Fitting a minibinder to a TetR-family regulator

The site on this TetR-family transcriptional regulator from Hyphomicrobiales posed a mixed chemical problem. Its helices presented nonpolar side chains interspersed with histidines and charged residues, beside a loop rich in arginine. A 65-residue, three-helix minibinder had to cover the greasy surface while leaving those polar groups access to partners or water.

Target sequence: MFVRASRRPIPRDASQYEAIHQANLHYVECFRRNVGLMRCHFRLKDEDELIAEVGRSADNAMVERVLARLRREGQLGLWDAEKLKLTIFCLIGMVDELLLKIYGQTQPSLAAFQARPQLVASTVSDMWFSTIYGSQSIEGIAPAANLPGLRRVD

Starting binder: MINKFEIVELIFEIMMSLISYFGDSDDEEEEFEEAIESFEEKLKNSSDDDEKVEIAIDFIKKYLK

All structures and binding outcomes here were computed, not measured. Each candidate was made from the incumbent, the best design up to that point. Residues belong to the binder unless identified as the target's.

1. Once I2L+I7W+E33Y+K61Y was introduced, predicted binding became weaker. I7 had rested against target C40 and H41, while E33 and K61 had formed salt bridges with target R7 and E53, respectively. The candidate could not be placed reliably, so its contacts were unknown. Crowding by tryptophan and removal of the charge pairs were both plausible causes.

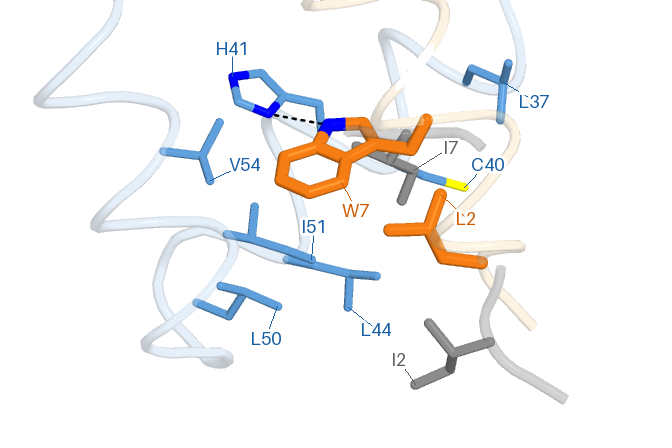
I7W and I2L near target L37, C40 and H41, with old side chains gray, new ones orange and target residues blue. Each close-up shows one of several predicted models, with close polar atoms joined by dashes; only those that persist from model to model count as bonds in the text.

2. The modelled grip of the F12A+S17G variant on the target loosened. The F12 ring had covered target F2 and V3, which alanine failed to reach. Glycine gave up the S17 hydrogen bond to target H26, although E13 gained a backbone hydrogen bond to that histidine. Either truncation could have been responsible.

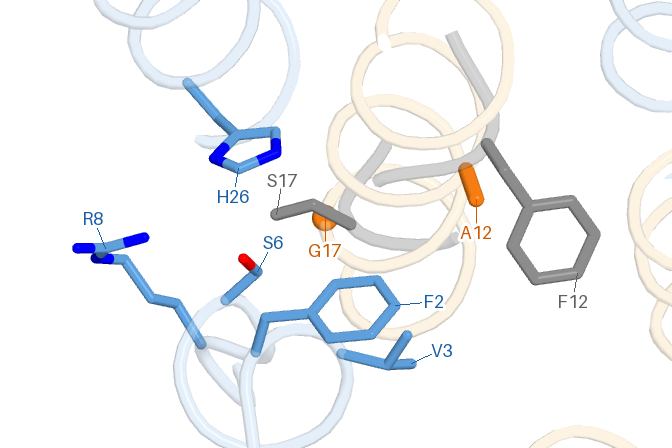
S17G and F12A beside target F2, V3 and H26.

3. The binder bearing E28D+E54K outperformed the incumbent in the predictions and replaced it. Loop position 28 made no lasting contact with either side chain. In helix 3, E54 had only grazed target L50, whereas K54 lay against it. Lysine's long hydrocarbon stem may have suited that leucine, and its charge the nearby target D48 and E53, but it was not tested alone.

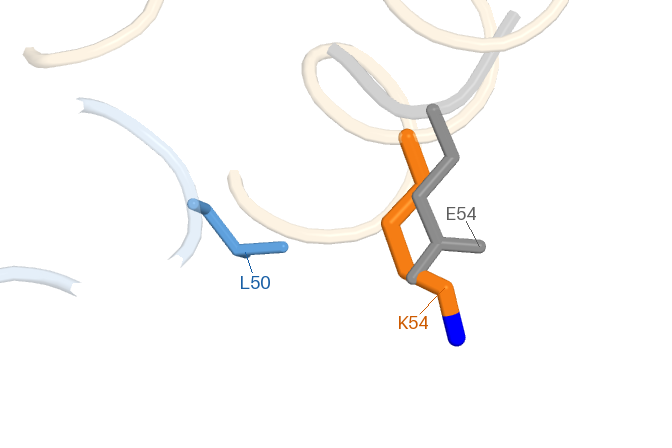
E54K beside target L50.

4. With E13I+F22V in place, the design became a weaker binder by prediction. I13 gained contact with target F2 and S6, where glutamate had merely brushed target A5. At the end of helix 1, however, F22 had spanned target I20, A23, M62, R65 and V66, and valine retained only M62 and R65. The short, branched side chain probably left this patch underfilled.

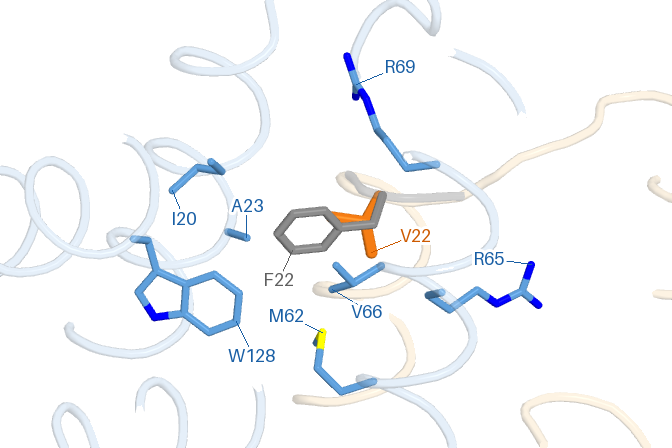
F22V among target I20, A23, M62, R65 and V66.

5. The computed grip of the L10G+I19V+E29F variant slackened. L10 had nestled among target N34, L37 and M38, while glycine scarcely reached L37. V19 kept target R65 but lost M62, and F29 exchanged a salt bridge to target R7 for simple packing. Reduced nonpolar burial seemed a likely cost, as did glycine's tendency to destabilize a helix.

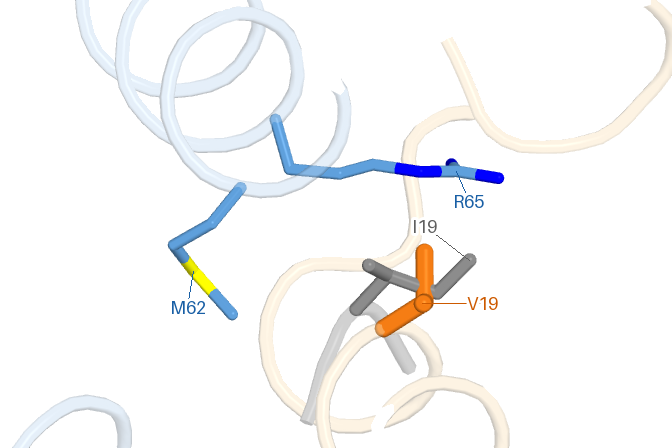
I19V beside target M62 and R65.

6. The binder bearing I2V+E9V+F39Y+K61M was predicted to underperform the incumbent. V2 found target C40, but positions 9 and 39 let go of target F2 and V3, respectively. Neutral methionine could not preserve the K61 salt bridge to target E53, and D50 and K54 came away from target L50. These scattered losses apparently outweighed the gains.

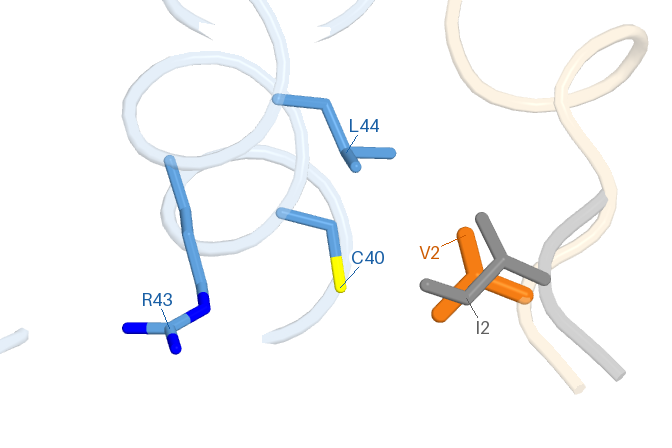
I2V near target C40, R43 and L44.

7. Once S17G+L18T+L64Y was introduced, predicted binding became tighter, and all three changes were carried forward. The smaller T18 kept target A23 and M62 but lost Y27, and Y64 only skimmed target A61 and R65. As in candidate 2, the serine hydrogen bond to target H26 gave way to a backbone bond involving E13. F5 also reached target F2, yet the contacts offered no clear explanation for the gain. Since glycine was tolerated here, F12A became the likelier culprit in candidate 2.

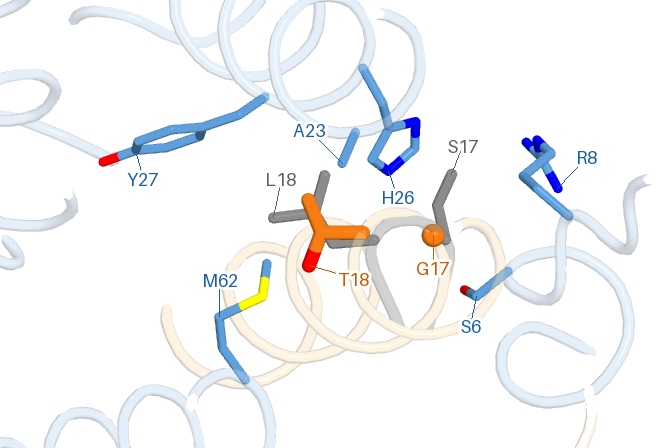
L18T and S17G near target A23, H26, Y27 and M62.

8. The modelled grip of the I11Y+F22L+G23A+I60F variant tightened, making it the incumbent. Y11 kept isoleucine's contacts with target M38, H41 and V54 and added A58. In helix 3, F60 extended from target S57 to A58 and A61, small residues that plausibly left room for rings. F12 now also lay against target V54 and S57. L22 covered less than phenylalanine but, unlike the earlier valine, held target I20 and A23, and it made a backbone hydrogen bond with target R69. Binder A23 kept glycine's backbone bond to target R65 and added packing there. No single change could be credited.

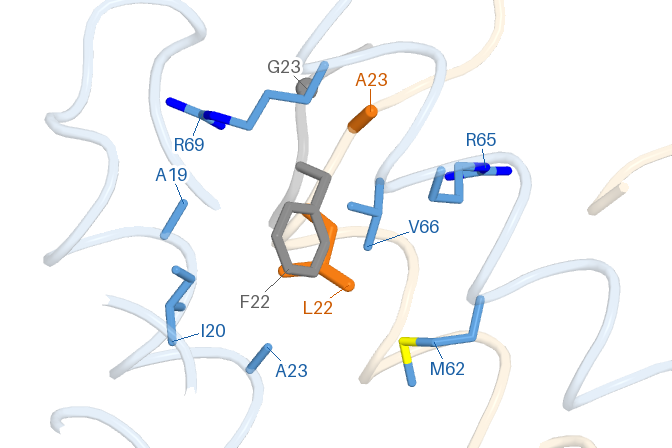
F22L and G23A near target I20, A23, M62, R65 and R69.

9. The binder bearing F12A+I19L+K42A fell far below the incumbent in predicted binding. A12 touched target F2 but abandoned V54 and S57. L19 stayed against target R65, losing both the backbone hydrogen bond to it and the contact with target M62. Position 42 was away from the interface before and after. This second setback with F12A suggested a need for bulk there, although the altered branching at position 19 may also have mattered.

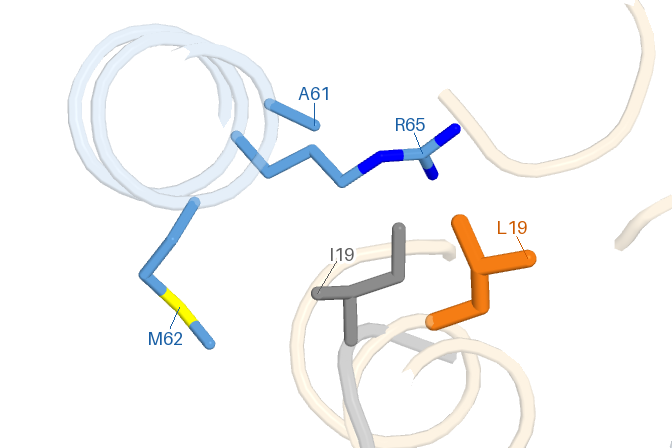
I19L beside target A61, M62 and R65.

10. With K4Y+Y11H+A23D introduced, the design became a much weaker binder in the calculations. Y4 replaced a salt bridge to target D48 with a hydrogen bond. H11 bonded to target H41 but no longer covered M38, V54 or A58, while D23 gained a salt bridge to target R7 and lost the backbone bond to target R65. The new polar pairings seemed poor compensation for the uncovered nonpolar surface.

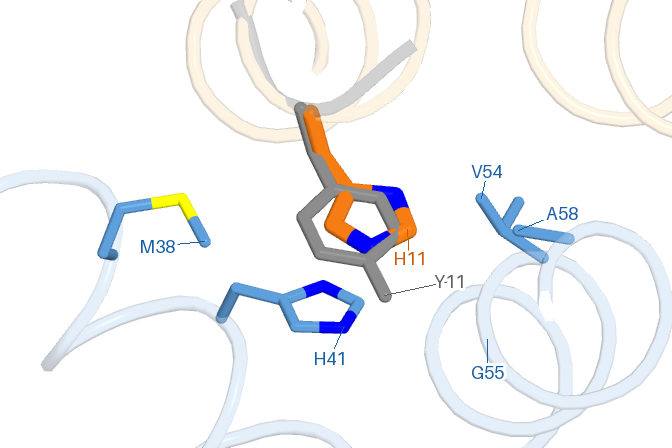
Y11H among target M38, H41, V54 and A58.

11. The predicted grip of the D24P+E40L variant loosened sharply. Loop residue D24 had paired with target R8 and R12, whereas proline, uncharged and conformationally restricted, made only glancing contacts. L40 reached target F2, but the binder moved on the site and F12 left target V54 and S57. The aspartate may have anchored the binder to the basic loop.

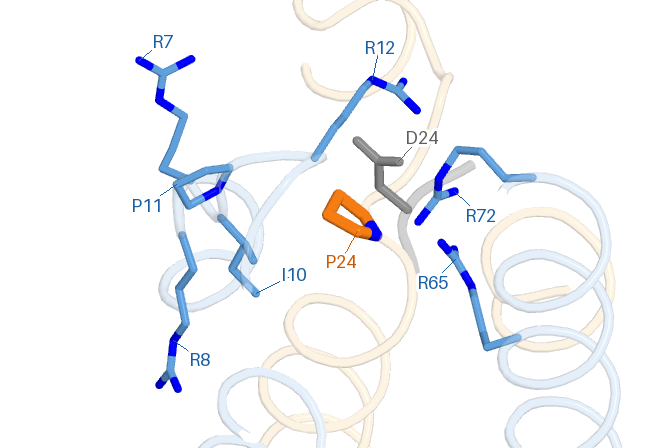
D24P near target R8, R12, R65 and R72.

12. The binder bearing E9L+E13L+L22F was computed to underperform the incumbent by a wide margin. E9 had leaned on target M1 and F2, and E13 on that same phenylalanine, yet neither leucine held a contact. F22 retained target I20, A23 and M62 and added R65. Because phenylalanine had served in earlier incumbents, suspicion fell more on the lost glutamates, though the ring might have suited its altered surroundings less well.

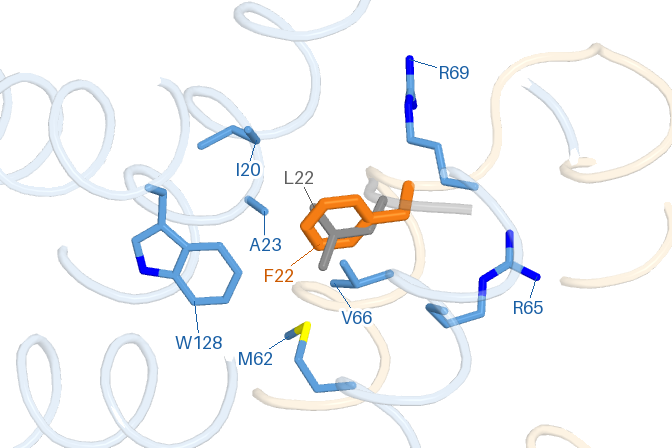
L22F among target I20, A23, M62 and R65.

13. Once I19D+F32L+F39A was introduced, expected binding became far weaker. D19 formed a salt bridge with target R65, at the expense of isoleucine's backbone bond and its packing against target M62 and R65. In helix 2, L32 hardly reached target R7, and A39 lost target F2. The binder settled in a different position, suggesting that a charge pair could not replace those nonpolar supports.

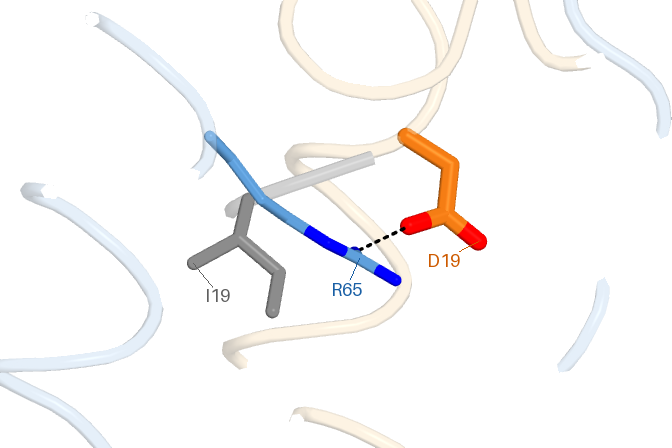
I19D beside target R65, with the old binder laid onto the new pose.

14. The modelled grip of the I14M+I36P+D50G+Y63F variant loosened greatly. M14 kept target Y27 and C30 and added M38 and a backbone bond to H26, while F63 closed onto target A61 and R65. However, P36 lost target V3 and G50 lost target L50. Proline and glycine both disfavor helices, so disturbance of helices 2 and 3 may have overwhelmed the local gains.

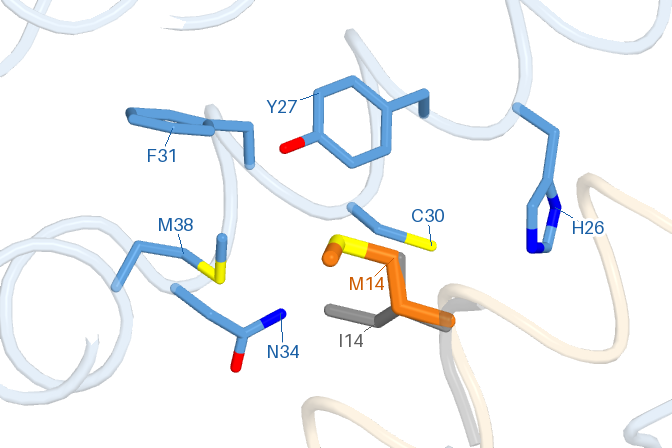
I14M among target H26, Y27, C30 and M38.

15. The binder bearing M15Y+G17R+A23G trailed far behind the incumbent in the predictions. Y15 kept target A58 but traded Y27 for M62. R17 made hydrogen bonds to the backbone of target A5 and S6, yet brought its positive charge close to target R8. G23 lost its hold on target R65, and S20 and Y21 withdrew from target P9. Repulsion and crowding at the arginine-rich loop offered one explanation.

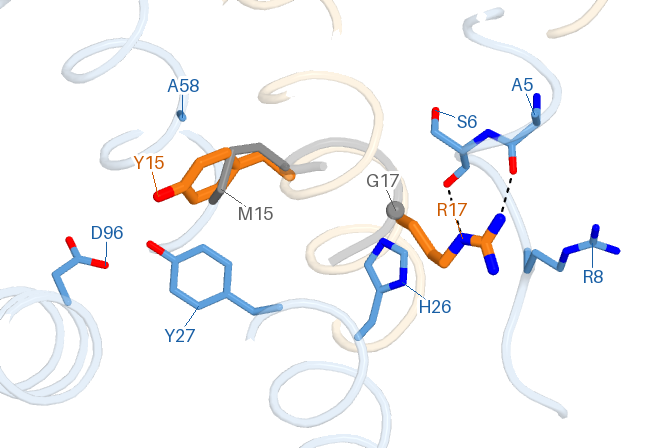
G17R and M15Y near target S6, R8, H26, Y27 and A58.

16. With E6S+I57V in place, predicted binding became much weaker. S6 sat against target L37 more fully than glutamate had. V57, one carbon smaller than isoleucine, kept target E53 but lost V54, as did V8 from helix 1. Poorer coverage of target V54 may have contributed, but the contacts did not readily explain so large a drop.

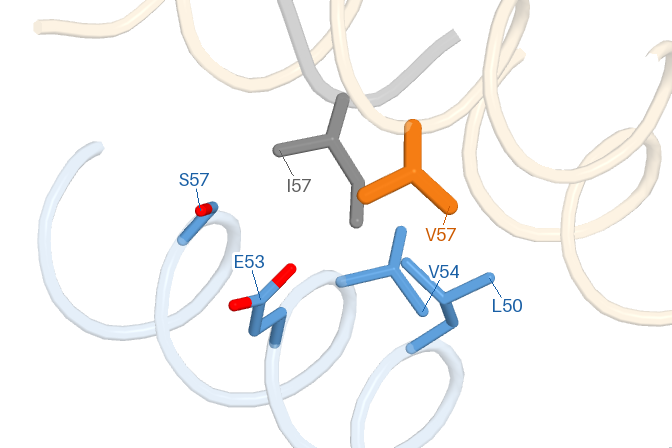
I57V beside target E53 and V54.

17. The computed grip of the L10I+F12Y+F60Q+K61Y variant neither tightened nor loosened appreciably, and the incumbent stayed. I10 kept target L37 but lost N34, and Q60 surrendered the ring's packing against target S57, A58 and A61. In return, Y12 contacted target F2 and V54 and hydrogen-bonded to S57, while Y61 replaced the salt bridge to target E53 with a hydrogen bond and packing. The tyrosines may have offset the loss of F60.

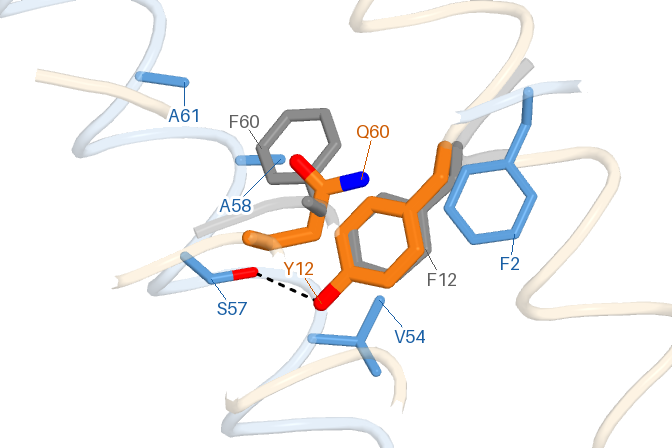
F12Y and F60Q near target F2, V54, S57, A58 and A61.

The best design was candidate 8, predicted to bind far better than the start. It carried I11Y+S17G+L18T+F22L+G23A+E28D+E54K+I60F+L64Y.

Final binder: MINKFEIVELYFEIMMGTISYLADSDDDEEEFEEAIESFEEKLKNSSDDDEKVKIAIDFFKKYYK

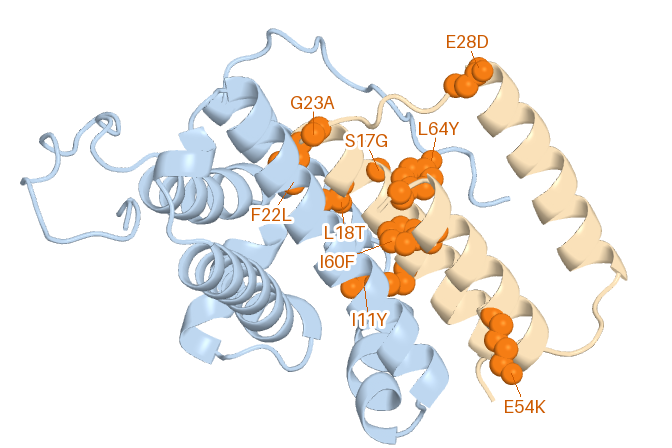
The final complex, with the target pale blue, the binder pale orange and side chains that differ from the start as orange spheres.

The predictions favored an interface carried by the nonpolar face of helix 1, although every preference was inferred from grouped changes. Aromatic residues suited positions 11 and 12, which together covered target M38, H41, V54, S57 and A58. Isoleucine suited position 19 against target M62 and R65, and leucine at 22 was long enough to reach target I20 and A23. I7, I14, M15 and Y21 completed that face. Helix 3 added I57 over target V54 and a ring at 60, which appeared replaceable when neighboring positions compensated.

Around this core, the predictions favored complementary charges, with K4 at target D48 and D24 at target R8 and R12, along with lysine or possibly tyrosine at 61 facing target E53. They also favored keeping E9 and E13 and a small residue at 17. They argued against trimming positions 12, 19 or 57, trading nonpolar coverage for isolated polar bonds, placing positive charge beside target R8, and putting helix-breaking residues into helices 2 and 3.